Reshaping a minibinder against a copper amine oxidase-like domain

A phenylalanine on an exposed strand marks this site on the target, a copper amine oxidase-like domain-containing protein from Bacillaceae. An 86-residue minibinder pairs one of its own strands with that one through backbone hydrogen bonds. All structures and binding effects described here are computed, not measured.

Target sequence: MNQGYDTGVLLEEIYVFEIGDNRFGEVIVDNPLAVVLKNAKTSLTPTEVKLSIGDKHYIVDLRTLGIKPENVFKDIFFGGIIEYEVENNNLIARLAAQVSPSYSIGEVIIIYEYRDRMYQAKFVDFHPYK

Starting binder: MSISVRPEDEWLEVSVSPNGTLSVLEDSSGKPKFVLTIRRRDDDDDDDDDRRFRSRTVRVVFYRYDPKTGEAREIVEYFLEIVDDD

Each trial alters the current lead, initially the starting binder, and is compared with it.

Trial 1. Ile82→Met is predicted to be harmless. The binder's Ile82 only grazes target Glu13, and methionine finds no lasting contact, so there is probably little to gain or lose. The current lead keeps isoleucine.

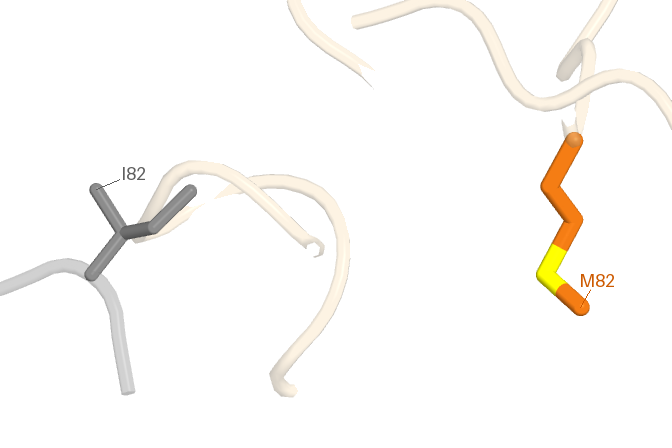
Ile82→Met, with no target residue near enough to draw; close-ups show the old side chain in gray, the new in orange and target residues in blue. These views use one predicted model apiece and draw its polar contacts as dashes; the text counts only contacts that most of the models share.

Trial 2. With Lys33→Ile, the modelled interface improves. On the pairing strand, lysine touches target Val27, Tyr114 and Tyr119 and forms a salt bridge with Glu18. Isoleucine retains only Tyr119, while binder Pro32 gains target Ile19. Its branched side chain suits a strand, which may outweigh the lost salt bridge. This design becomes the current lead.

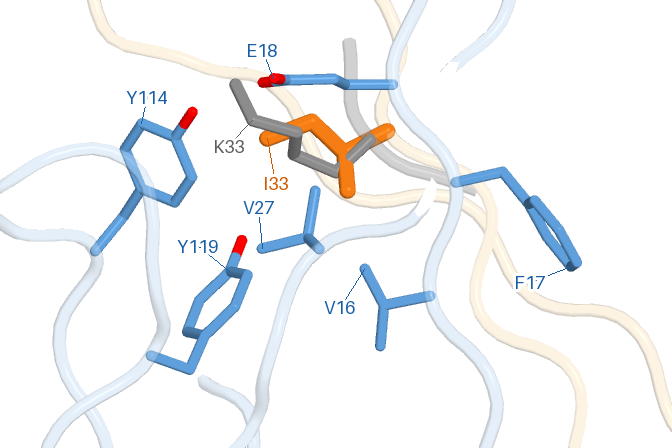
Lys33→Ile near target Glu18, Val27, Tyr114 and Tyr119.

Trial 3. Leu25→Ser is computed to be strongly unfavorable. From the neighboring binder strand, leucine rests against target Val86, Asn89, Asn90 and Tyr119. Serine trades all this for hydrogen bonds to Asn89, which apparently cannot replace the nonpolar bulk. Leucine stays.

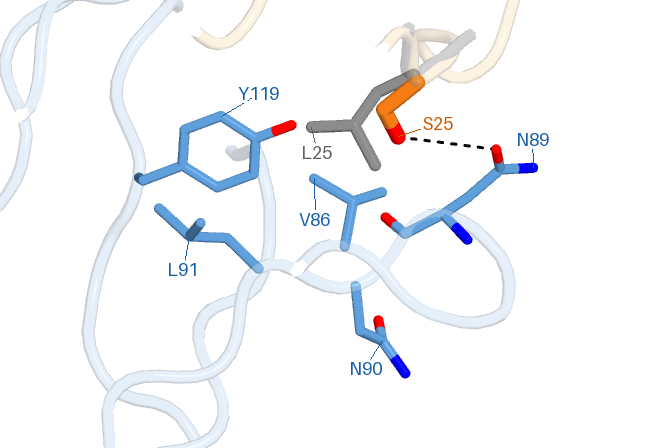
Leu25→Ser with target Val86, Asn89, Asn90, Leu91 and Tyr119.

Trial 4. Ile33→Val and Leu80→Asn together reduce predicted binding. Valine still reaches target Tyr119, but asparagine scarcely meets the target Tyr15 ring that leucine lies against. That loss is a plausible cause, though neither substitution is tested alone. Both are dropped.

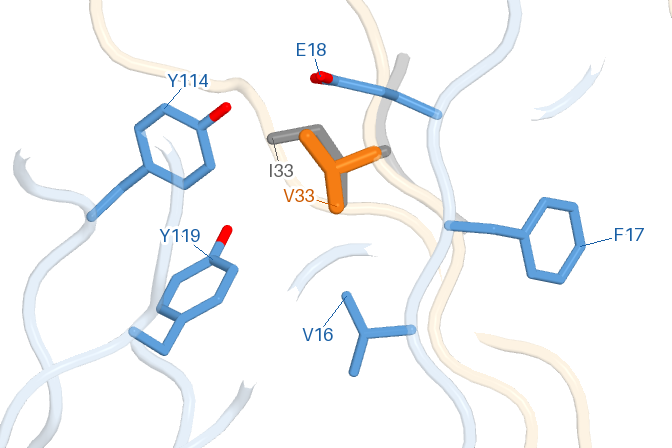
Ile33→Val near target Val16, Glu18, Tyr114 and Tyr119.

Trial 5. Arg40→Glu is predicted to be harmful. This loop residue, just past the pairing strand, keeps its backbone hydrogen bond to target Leu11. However, its salt bridge with target Glu13 gives way to two neighboring negative charges, which likely repel. Arginine is retained.

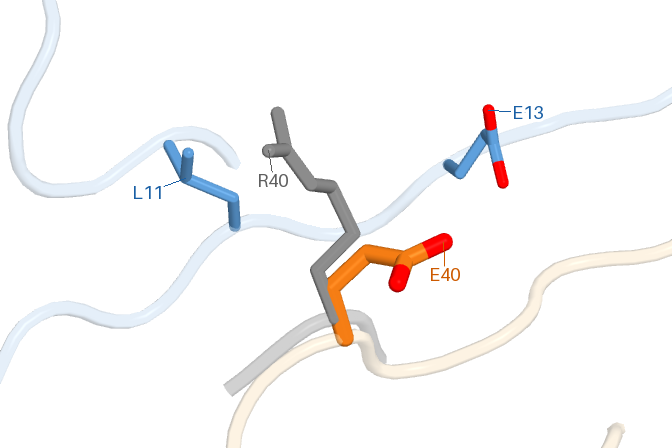
Arg40→Glu beside target Leu11 and Glu13.

Trial 6. After Phe34→Thr, the modelled interface deteriorates sharply. Both residues make the same backbone hydrogen bond to target Phe17, so the contacts do not explain the loss. The large ring may help cover the greasy surface around target Phe17 and Ile19, which it touches in the starting design. The current lead stands.

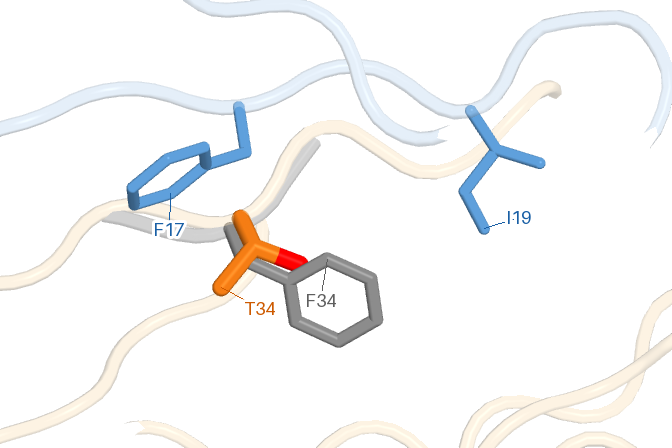
Phe34→Thr next to target Phe17 and Ile19.

Trial 7. Thr37→Ala leaves predicted binding essentially unchanged. On the pairing strand, threonine sits against target Ile14 and Tyr84, whereas alanine only brushes Glu12, Glu13 and Tyr84. The threonine contacts therefore seem dispensable, but without a gain the substitution is not adopted.

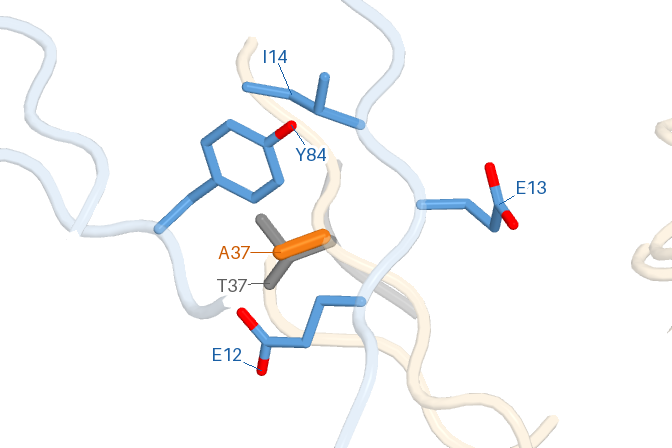
Thr37→Ala among target Glu12, Glu13, Ile14 and Tyr84.

Trial 8. Combining Ile38→Thr with Phe62→Leu is computed to be very unfavorable. Threonine preserves the backbone bond to target Glu13 but loses Tyr15. On another binder strand, leucine gives up target Phe17 and Phe24 and merely skims Ile19. This trial cannot apportion the damage, and neither substitution is kept.

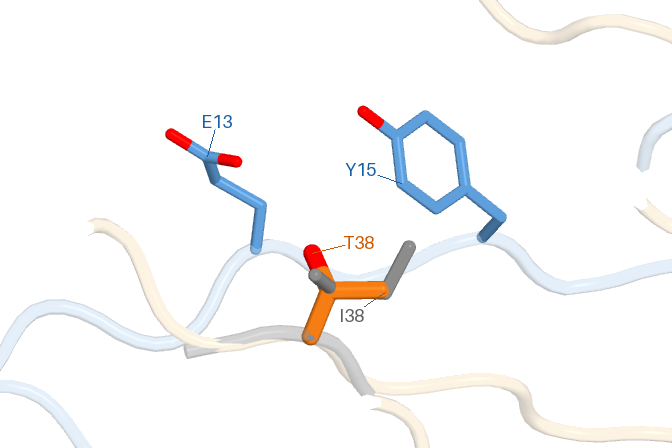
Ile38→Thr beside target Glu13 and Tyr15.

Trial 9. Phe62→Leu alone is predicted to be harmful. The contacts with target Phe17 and Phe24 again vanish, and the binder shifts position, suggesting that its ring helps seat it against these aromatics. The loss is smaller than in trial 8, so Thr38 probably added a cost there. Phenylalanine stays.

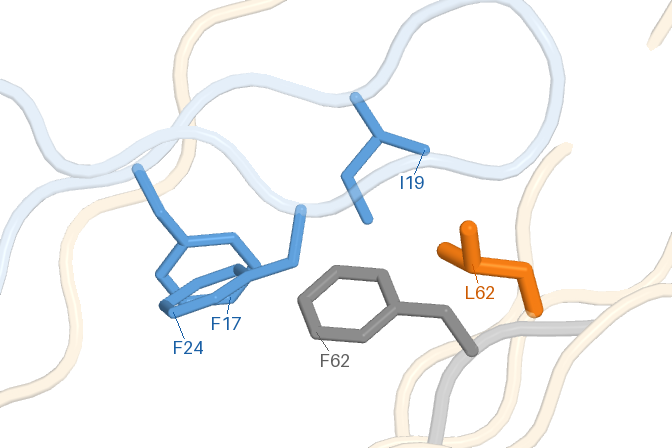
Phe62→Leu facing target Phe17, Ile19 and Phe24.

Trial 10. With Phe34→Leu and Glu74→Phe, predicted binding is greatly reduced. Leucine keeps the backbone bond to target Phe17 and touches Ile19, while position 74 loses its faint contact with target Asn22 and Arg23. Binder Leu36 and Phe62 also lose target Tyr15 and Phe17, respectively. A need for the ring at 34 would fit trial 6, but either substitution could be responsible. Both are discarded.

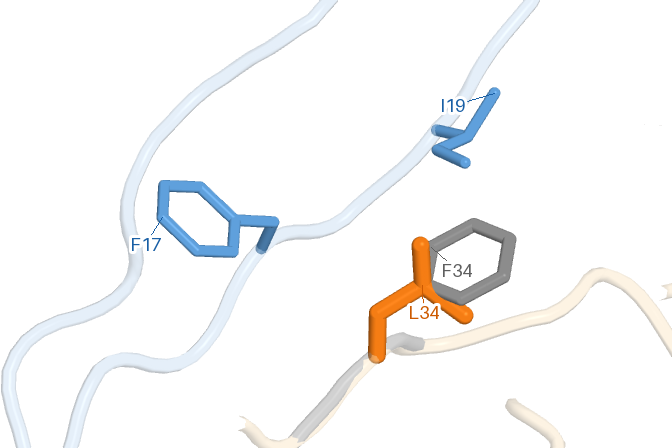
Phe34→Leu near target Phe17 and Ile19.

Trial 11. The modelled interface deteriorates with Tyr78→Phe. The binder's ring still meets target Phe17 and now leans on Phe24, but without a hydroxyl it cannot hydrogen-bond to the Phe24 backbone. That polar anchor appears to be worth more than the added packing, and tyrosine remains.

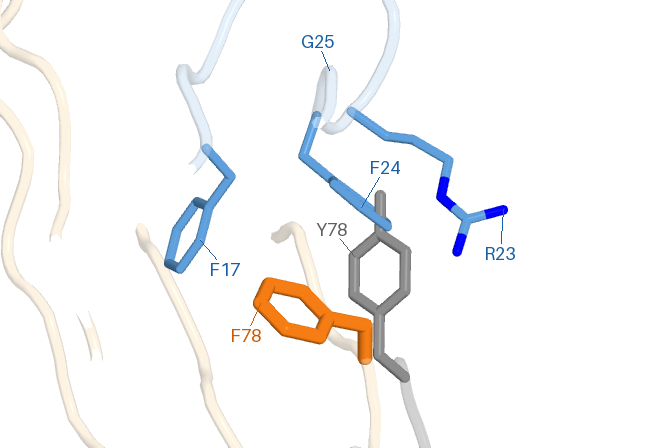
Tyr78→Phe with target Phe17, Arg23, Phe24 and Gly25.

Trial 12. Ile38→Asp is predicted to be severely harmful. The backbone bond to target Glu13 survives, but contact with Tyr15 disappears and a negative charge arrives beside Glu13. Repulsion and aspartate's poor fit in strands may both contribute. The current lead is unchanged.

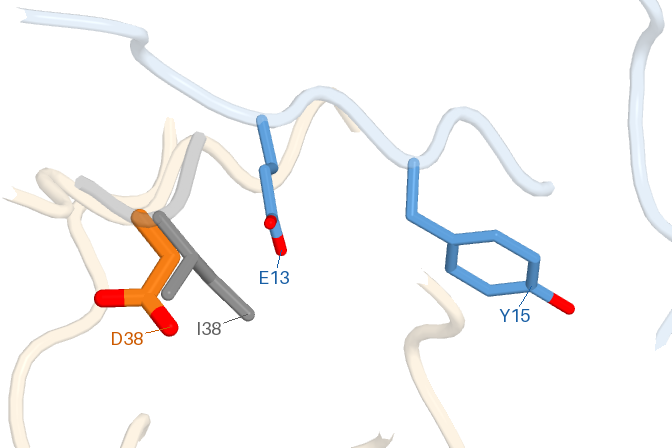
Ile38→Asp alongside target Glu13 and Tyr15.

Trial 13. Leu25→Met and Glu26→Tyr together are computed to be highly favorable. The longer, flexible methionine keeps target Val86, Asn89, Asn90 and Tyr119 and also reaches Leu91. Tyrosine maintains the backbone hydrogen bond to target Asn89 and removes a negative charge near an acidic target. Fuller packing would fit the serine result in trial 3, but the credit cannot be divided. The pair enters the current lead.

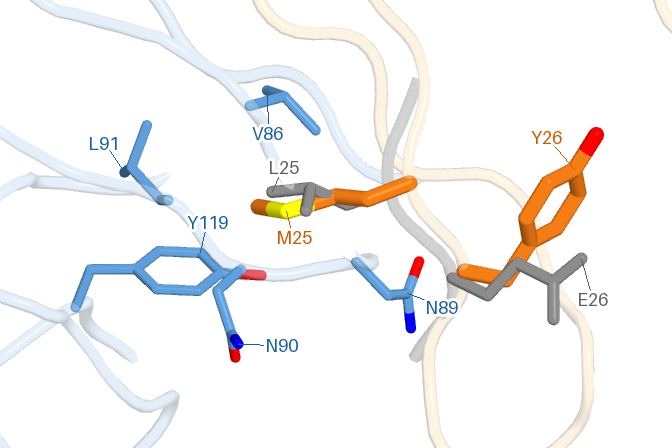
Leu25→Met and Glu26→Tyr with target Val86, Asn89, Asn90, Leu91 and Tyr119.

Trial 14. Glu10→Gln reduces predicted binding by a wide margin. Neither side chain in this binder loop makes a sustained contact with the target, and the few contacts gained elsewhere offer no explanation. Glutamate is kept.

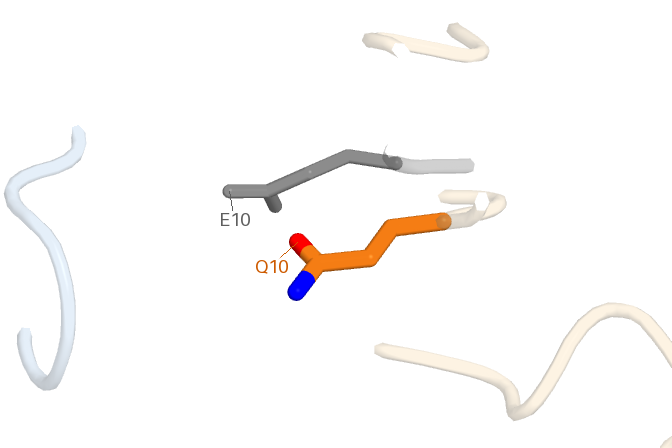
Glu10→Gln, with no target residue close enough to be shown.

Trial 15. Ile38→Val is predicted to be harmless. Valine keeps the backbone bond to target Glu13 but loses Tyr15, just as threonine and aspartate do. Their poor showing thus seems to reflect polarity or charge more than that missing contact. The current lead retains isoleucine.

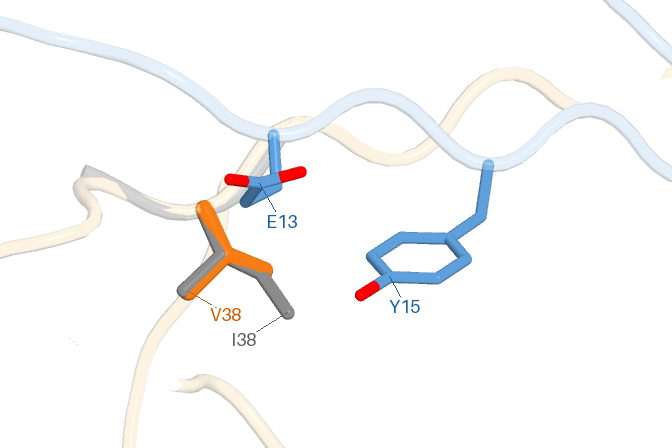
Ile38→Val by target Glu13 and Tyr15.

Trial 16. Under Val35→Phe and Glu74→Leu, the modelled interface deteriorates badly. On the pairing strand, valine fits against target Ile14, Val16 and Val86. Phenylalanine leaves Ile14 and reaches Leu91 and Tyr119, both of which binder Met25 loses, while binder Tyr26 loses its bond to Asn89. Crowding is a likely cause, but Leu74, which makes no lasting target contact, cannot be cleared. Neither is carried forward.

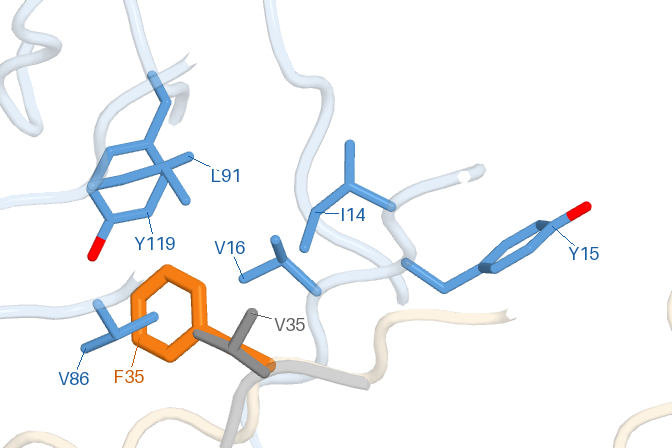
Val35→Phe amid target Ile14, Val16, Val86, Leu91 and Tyr119.

The best design is that of trial 13, carrying Leu25→Met, Glu26→Tyr and Lys33→Ile. Its predicted binding is far better than the starting binder's, and its interface is modelled with confidence.

Final binder: MSISVRPEDEWLEVSVSPNGTLSVMYDSSGKPIFVLTIRRRDDDDDDDDDRRFRSRTVRVVFYRYDPKTGEAREIVEYFLEIVDDD

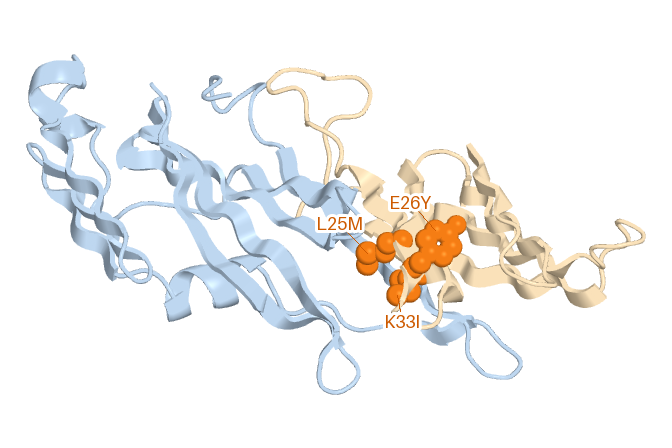
The final complex, with the target in pale blue, the binder in pale orange and side chains that differ from the start as orange spheres.

The predictions favor a binder whose residues 34, 36, 38 and 40 pair through their backbone with target Phe17, Tyr15, Glu13 and Leu11. On one side of this pairing, they favor phenylalanines at 34 and 62 near target Phe17 and Phe24, with Tyr78 bonding to the Phe24 backbone. Position 38 suits a branched nonpolar residue, and 40 a positive charge facing target Glu13. On the other side, they favor isoleucine over lysine at 33, methionine at 25 (tested only with Tyr26) against target Val86, Leu91 and Tyr119, and probably a compact residue at 35. Positions 37 and 82 show some tolerance.

The computed results argue against negative charge near target Glu13, a small polar residue at 25 and loss of the rings at 34 or 62. They also advise keeping binder Glu10, for reasons unknown, and caution with Glu74, which is replaced only in pairs that fare poorly.